# Fitting a minibinder to an arginine-rich site

Arginine offers a binder both a positive charge to pair with and a long, flat side chain to lean against. A site crowded with arginines therefore poses a chemical problem: where to place acids, where to place nonpolar groups, and how far each should reach. Here the site belongs to a DUF4410 domain-containing protein from Maricaulis, and the binder is a 75-residue miniprotein.

Target sequence, possibly one domain of the protein: MLRTMTAILALGTLSTPSLADQPVAIGEIAYGPELVEHAEDFGERELDRLAGYLRDALERELADQLGDGGRVLNATILDAQPNRPTMEQMSGARALHHSSVSIGGADVEAQLVSADGEILETYSYGWRSWNIRDVVGHAQWTDARRTFSRFADQVSDSLDERANTGS

Starting binder: SKEELKEAVREYIEKMPLGDAAREAYEMFSARGYTVNEALDIIDDAIEEQKDPAIQIEWAMLEDLLDDEFERQAQ

Co-folded model of the target and the binder:
């Protein structure tokens, strides 16, 4: 095992160029503890909706690299805030809030994992709208969906860079 | 085209209650193979083109109803 640390450096240099060319599968989307706690308020059905948005954004941006049998991207939604009250929040509050808007967004992380289970890269991104005036026309999860799209772009750029450098 | 789709949604909103407009919009987007995210992105673009906050809010409510229709149809 102590020789493994020296061998890790050698294995790093001997890792075949095919690692960077292997397809990427998107794993099941996980939820962080902060998001799960907040889902007690905004509604647990929203978790599936948020996971669907993230998966769709990743599938669109990574379409050229998608496939089974290679690397896996395991993403976690750490937290999210809606721009407008969810149905669950509306049922627990007065109707006055249905036209209310708030700053929304999300926090996301992911790990790119090799077929052998080695973590190759870790990604993290969080974003929120800057100005309350900018969210007036936002639907319930618009800022979260924008965060997911930007995260997917970040992952896509990383995968392209890895392919170009053979890493 | 995306402009034609936005115009169709505008007509739905003008001619019927918002819930009915969302169902019509669902039928239109679904028949053309749009995913929920693609449809919502088109509505978001239309909202950003609006200057009147009251109209923006109305379209945001339509967007949420459309999202709900996609979910309901997916079961």
């Amino acid at each position: 095992m102590l020789r493994t640390m020296t061998a890790i450096l050698a294995l790093g240099t001997l890792s075949t160029p095919s690692l960077a060319d292997q397809p990427v599968a998107i794993g099941e989307i996980a939820y962080g503890p902060e998001l799960v706690e907040h889902a007690e308020d905004f509604g647990e059905r929203e978790l599936d909706r948020l996971a669907g948005y993230l998966r769709d954004a990743l599938e669109r941006e990574l379409a050229d690299q998608l496939g089974d049998g290679g690397r896996v991207l395991n993403a976690t939604i750490l937290d999210a805030q809606p721009n407008r009250p969810t149905m669950e929040q509306m049922s627990g509050a007065r109707a006055l809030h249905h036209s209310s808007v708030s700053i929304g967004g999300a926090d996301v992380e992911a790990q790119l994992v090799s077929a052998d289970g080695e973590i190759l890269e870790t990604y993290s991104y969080g974003w929120r709208s800057w100005n309350i005036r900018d969210v007036v026309g936002h639907a319930q999860w618009t800022d979260a969906r924008r965060t997911f799209s930007r995260f997917a772009d970040q992952v896509s750029d990383s995968l392209d860079e890895r392919a170009n450098t053979g890493s | 085209s995306k402009e034609e789709l936005k115009e169709a949604v505008r007509e739905y909103i003008e001619k019927m209650p918002l819930g009915d407009a969302a169902r019509e919009a669902y039928e239109m987007f679904s028949a053309r193979g749009y995913t929920v995210n693609e449809a919502l992105d088109i509505i978001d673009d239309a909202i950003e083109e609006q200057k009147d906050p009251a109209i923006q809010i109305e379209w945001a409510m339509l967007e949420d109803l459309l999202d709900d229709e996609f979910e309901r149809q997916a079961q």

Every structure and outcome below is computed, and nothing comes from a measurement. Each candidate is built on the best design so far, called the working design, and compared with it. The binder's third and fourth helices face a surface of target helices and loops.

## 1. Position 44

Q: What does D to Y at position 44, in the binder's third helix, do?

A: It underperforms badly in silico and is dropped. Binder D44 forms a salt bridge with target R145, whereas the tyrosine version cannot be placed reliably on the target. Lost charge and added bulk are both plausible causes.

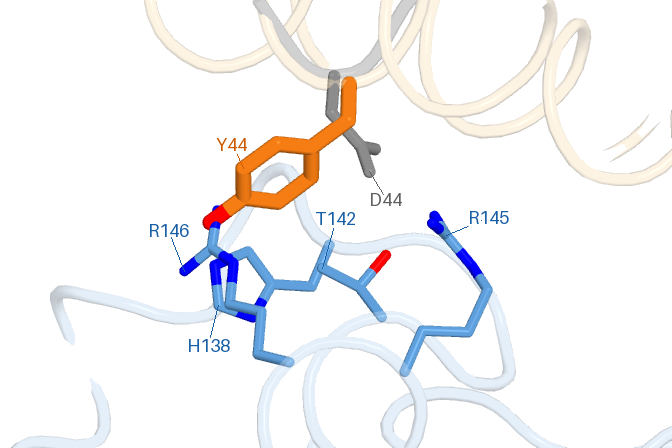
D to Y at position 44, overlaid on the earlier design's pose near target T142, R145 and R146, with the old side chain gray, the new one orange and target residues blue. Dashes in these pictures mark polar contacts in a single prediction; the description keeps to bonds found in a majority of the models.

## 2. Position 68

Q: How does D to E at position 68, in the fourth helix, fare?

A: It is essentially level by the score, so the working design stays. Binder D68 pairs with target R49, and the longer glutamate also reaches target R45. Binder E71 already pairs with both arginines, which may make the extra reach redundant.

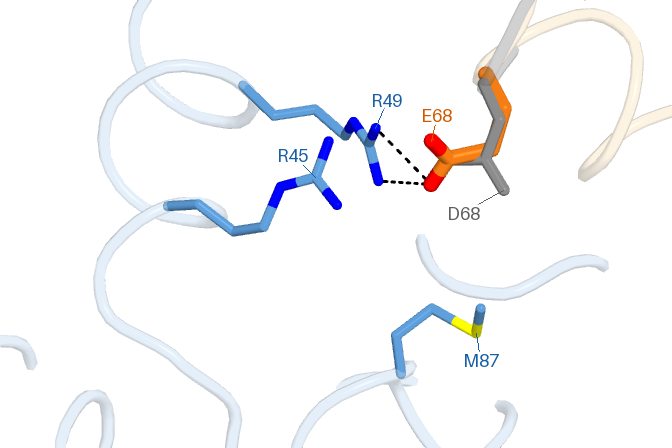
D to E at position 68, with target R45, R49 and M87.

## 3. Position 41

Q: What follows from D to Y at position 41, in the third helix?

A: The replacement is computed to be unfavorable and is not kept. Binder D41 forms salt bridges with target R60 and R145. Tyrosine rests against that R60 and hydrogen-bonds to target S149, but these neutral contacts apparently cannot make up for the charge pairing.

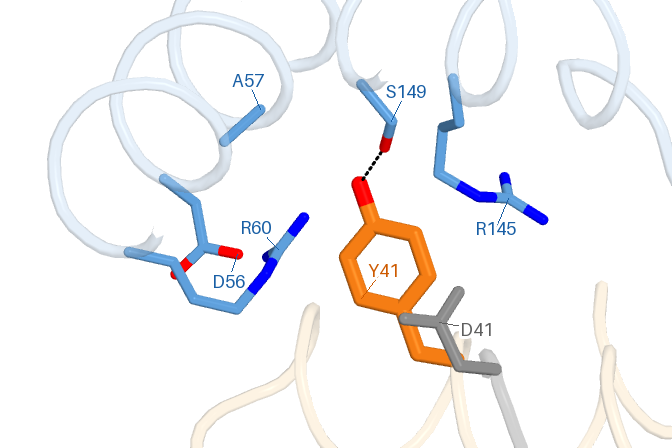
D to Y at position 41, with target R60, R145 and S149.

## 4. Positions 35 and 71

Q: What happens with T to S at position 35 together with E to F at position 71?

A: The pair outperforms in silico and becomes the working design. In a binder loop, T35 only grazes target D56, while S35 hydrogen-bonds to it. In the fourth helix, E71 gives up its salt bridges with target R45 and R49, and F71 lies against both and against target D48. An aromatic ring can sit well on arginine side chains, but neither replacement is tested alone, so the credit cannot be divided.

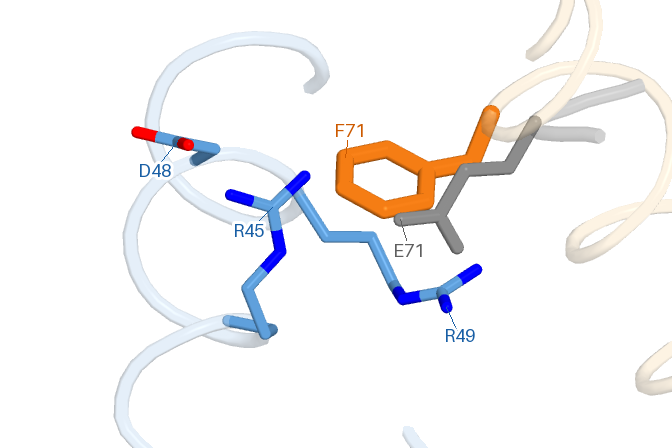
E to F at position 71, with target R45, D48 and R49.

## 5. Positions 38 and 41

Q: How does E to W at position 38 do alongside D to Q at position 41?

A: This candidate is far inferior by the score and is set aside. Binder W38 leans on target R60, as E38 does. Binder Q41 keeps no stable contact, so the aspartate's salt bridges with target R60 and R145 disappear. That loss echoes candidate 3, although the tryptophan may share the blame.

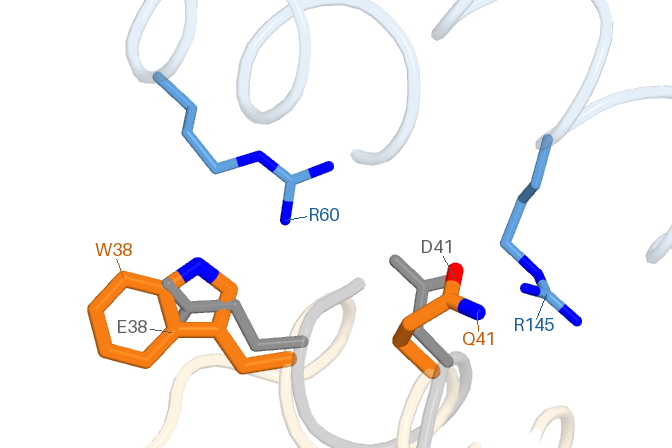
E to W at position 38 and D to Q at position 41, with target R60 and R145.

## 6. Position 40

Q: What is the effect of L to I at position 40, in the third helix?

A: It is predicted to weaken binding sharply, and leucine stays. Binder L40 rests against target R145, while isoleucine only brushes R145 and target Y53. Binder N37 also loses its hydrogen bond to the Y53 backbone, and binder D67 its packing against target R49. The two side chains are isomers, so shape probably matters: isoleucine branches closer to the backbone.

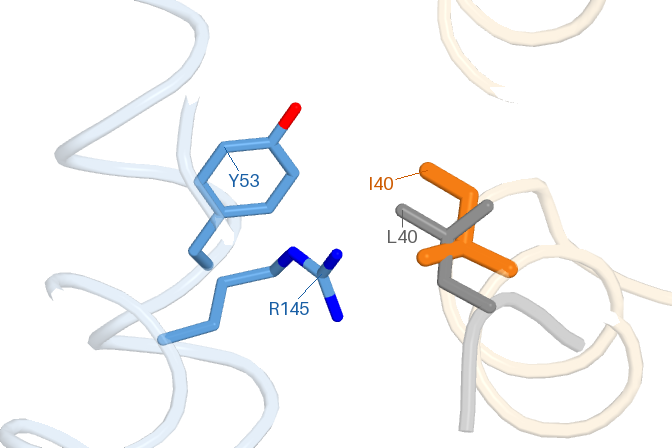
L to I at position 40, with target Y53 and R145.

## 7. Position 40

Q: And L to Q at position 40?

A: It underperforms in silico, though less severely than isoleucine, and is dropped. Glutamine still lies against target R145, but binder D67 again stops packing on target R49. Like leucine, glutamine branches away from the backbone, which may preserve some of the fit, while its polar tip may suit the spot less well.

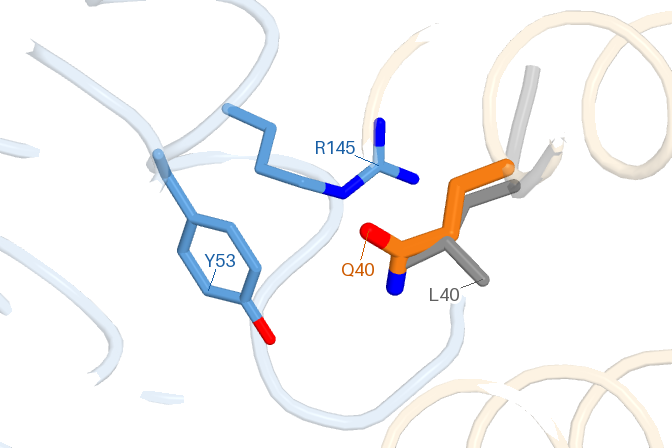
L to Q at position 40, with target Y53 and R145.

## 8. Position 68

Q: How does D to E at position 68 fare in the current working design?

A: This time it is computed to be favorable and is carried forward. As in candidate 2, glutamate pairs with target R45 and R49, where aspartate pairs only with R49. A likely difference is that binder position 71 now holds phenylalanine, so E68 supplies a charge partner that R45 has lost. The value of a replacement can depend on its neighbors.

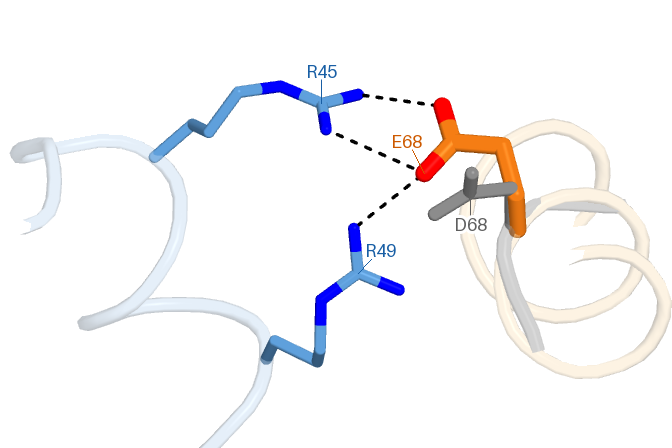
D to E at position 68, with target R45 and R49.

## 9. Position 60

Q: What does A to H at position 60, in the fourth helix, do?

A: It is strongly unfavorable in the computation and is rejected. Binder A60 sits at the edge of contact with target R84 and the target loop from G137 to A139. Histidine presses on R84, G137 and H138, and binder D44 gains a hydrogen bond to target T142. However, binder E63 loses its salt bridge with target R145, and binder D64 loses its hold on target A139 and Q140. The ring seems to wedge these neighbors away.

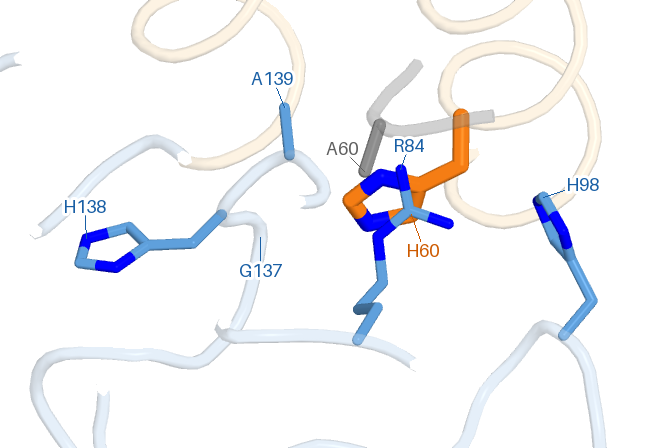
A to H at position 60, with target R84, G137, H138 and A139.

## 10. Position 60

Q: And A to V at position 60?

A: Valine is superior by the score and joins the working design. It turns alanine's glancing contacts into packing against target R84, G137 and A139, and binder D64 gains a hydrogen bond to target H98. Together with candidate 9, this suggests a small gap that a compact nonpolar group fills and a ring overfills.

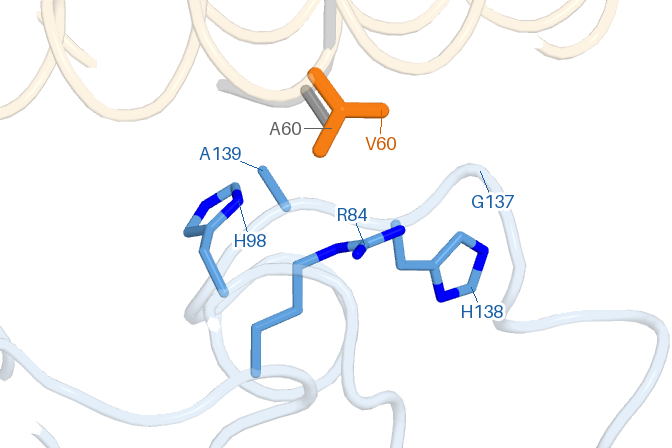
A to V at position 60, with target R84, H98, G137 and A139.

## 11. Positions 35 and 75

Q: What comes of S to H at position 35 with Q to N at position 75?

A: The combination is predicted to weaken binding and is not adopted. Binder S35 hydrogen-bonds to target D56, which histidine hardly reaches. Position 75, at the binder's end, has no lasting target contact with either side chain. The lost hydrogen bond is the likelier cause, though it is not isolated.

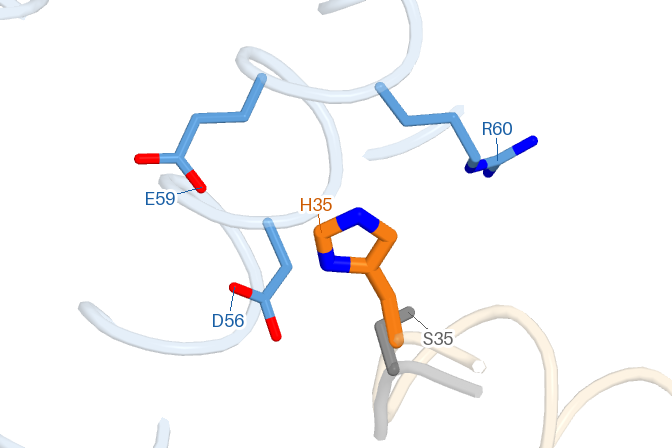
S to H at position 35, with target D56, E59 and R60.

## 12. Position 47

Q: How does I to L at position 47, in the third helix, turn out?

A: It underperforms by a wide margin in silico, so isoleucine remains. Binder I47 sits against target G137, while leucine spreads onto target H138 and A139 too, and binder residues 36, 37 and 40 gain contacts with target D56 or Y53. Yet binder V60 comes off G137 and A139, and binder D64 loses its hydrogen bond to target H98. Leucine may be competing with V60 for the same loop.

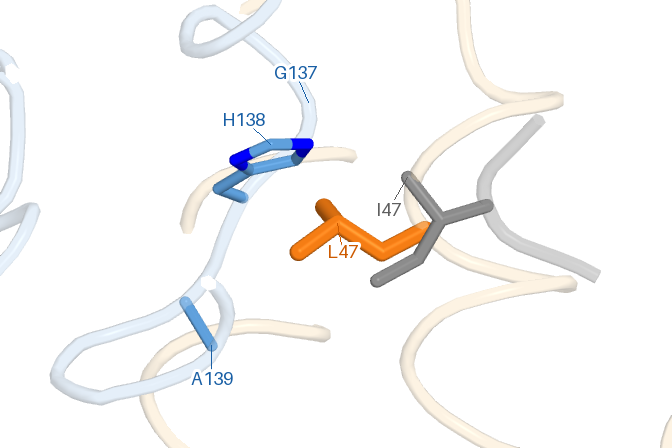
I to L at position 47, with target G137, H138 and A139.

## 13. Position 48

Q: What does E to D at position 48, in the third helix, change?

A: Predicted binding is about the same, and the working design keeps glutamate. Binder E48 forms a salt bridge with target R146, which the shorter aspartate scarcely touches. This pairing appears to contribute little.

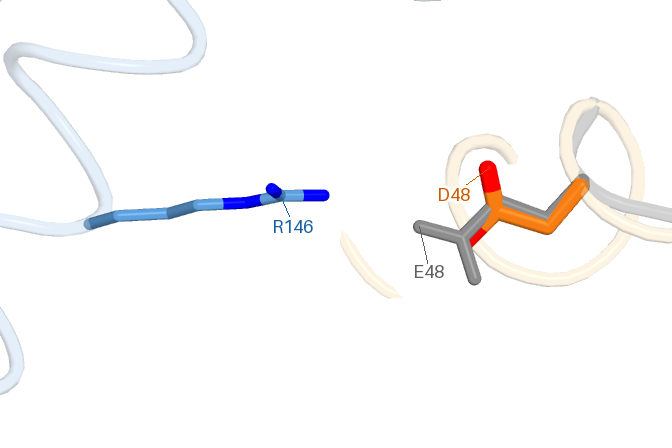
E to D at position 48, with target R146.

## 14. Position 61

Q: What happens with M to N at position 61, in the fourth helix?

A: It is greatly inferior by the score and is discarded. Binder M61 lies against target H98, and with asparagine the model finds no dependable binding arrangement. Asparagine is shorter, more polar and less suited to helices, but the contacts alone do not explain so large an effect.

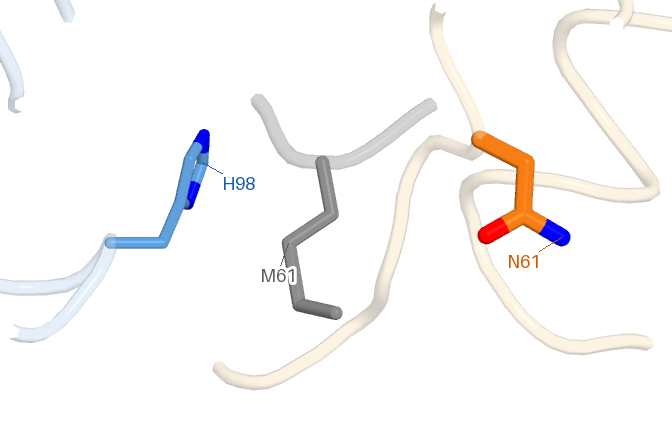
M to N at position 61, overlaid on the earlier design's pose beside target H98.

## 15. Positions 44 and 64

Q: How does D to E at position 44 fare with D to M at position 64?

A: The pair is computed to be unfavorable and is left behind. Binder E44 retains the salt bridge with target R145 and adds contacts with target A139 and T142. Binder D64 hydrogen-bonds to target H98 and the Q140 backbone, whereas methionine merely rests on H98. Some contacts form elsewhere, but binder V60 leaves target G137 and A139, and binder E63 parts from R145. A looser grip on the loop may be the cost, though either replacement could be responsible.

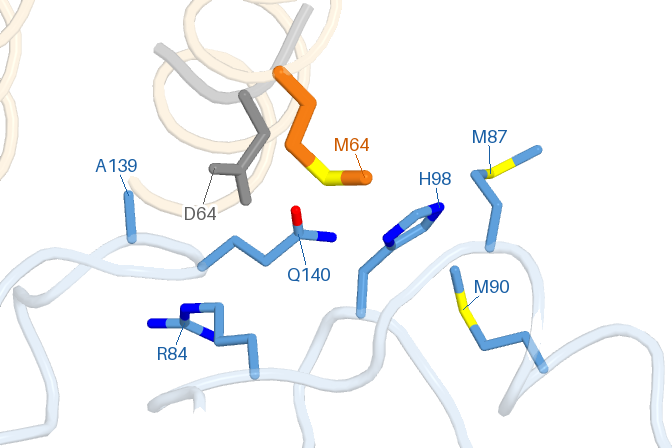
D to M at position 64, with target H98, A139 and Q140.

## 16. Position 68

Q: What is the result of E to D at position 68?

A: It underperforms in silico, and glutamate is retained. Aspartate keeps the salt bridge with target R49 but falls short of target R45. This reversal supports the reading of candidate 8: with binder F71 present, the longer acid seems to matter.

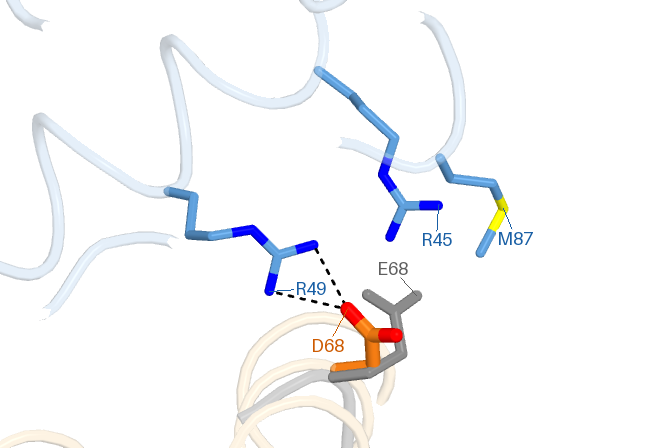
E to D at position 68, with target R45, R49 and M87.

## 17. Position 64

Q: What does D to E at position 64, in the fourth helix, do?

A: The computed outcome hardly moves, so aspartate stays. Glutamate preserves the hydrogen bonds to target H98 and the Q140 backbone, along with the packing on target A139 and Q140. It also leans on H98, and the backbone of binder N37 gains a hydrogen bond to target D56. Either acid seems able to do this job.

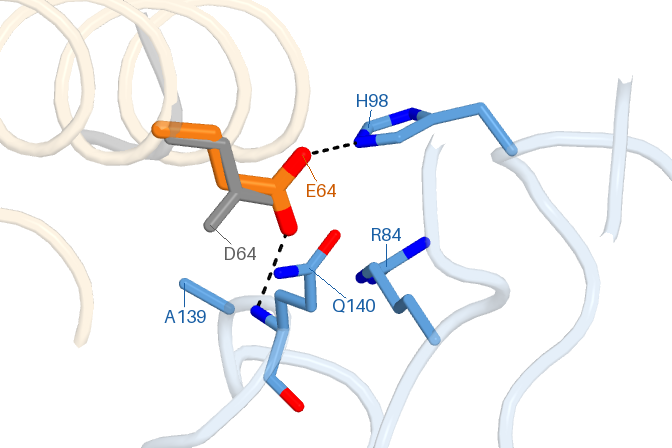
D to E at position 64, with target H98, A139 and Q140.

## 18. Position 64

Q: And D to H at position 64?

A: Histidine is predicted to weaken binding greatly and is not kept. It loses the aspartate's hydrogen bonds and only skims target R49, M87 and Q140. Binder L40 and D44 gain contacts, but binder V60 slips off target G137 and A139, and binder E63 loses target R145. Across the variants here, a carboxylate appears to be what secures the loop.

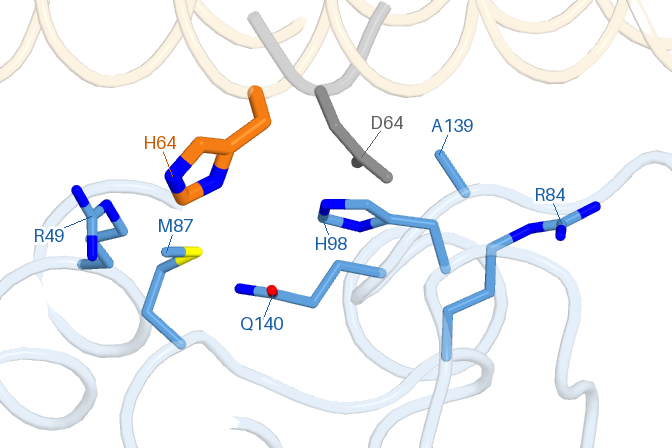
D to H at position 64, with target R49, M87, H98 and Q140.

## What this target wants

The best design overall is candidate 10: SKEELKEAVREYIEKMPLGDAAREAYEMFSARGYSVNEALDIIDDAIEEQKDPAIQIEWVMLEDLLDEEFFRQAQ

It carries T to S at position 35, A to V at position 60, D to E at position 68 and E to F at position 71. It far outperforms the starting binder in silico, and its interface is predicted with confidence.

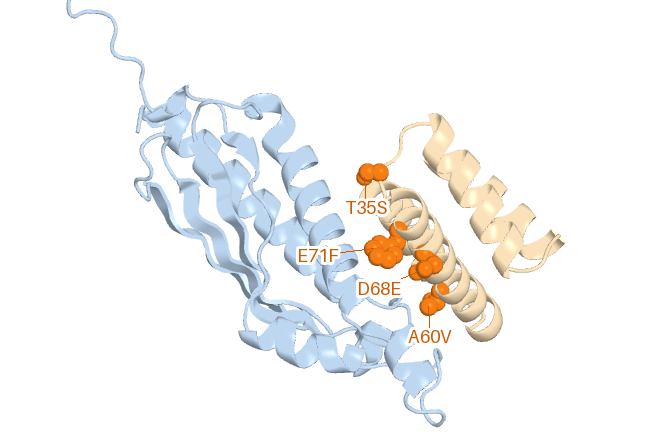
The final complex, with the target pale blue, the binder pale orange and side chains that differ from the start as orange spheres.

The predictions favor acids at binder positions 41 and 44, facing target R145, and either D or E at position 64, against target H98 and Q140. Binder E63 and D67 also pair with target R145 and R49, but are never varied. At target R45 and R49, the favored arrangement is the long acid E68 beside the aromatic F71. Binder S35 offers a hydrogen bond to target D56, although S35 and F71 are only ever introduced together. Binder position 48 tolerates either acid.

Among the nonpolar contacts, the predictions favor exact shapes in the binder: leucine at 40 against target R145, isoleucine at 47 and valine at 60 against the target's G137 loop, and methionine at 61 against target H98.

They disfavor neutral replacements for the acids at binder positions 41, 44 and 64, a bulky ring at 60, polar side chains at 40 or 61, and swapping leucine and isoleucine at 40 or 47. New contacts tend not to pay when they cost the binder its hold on the target loop from G137 to Q140.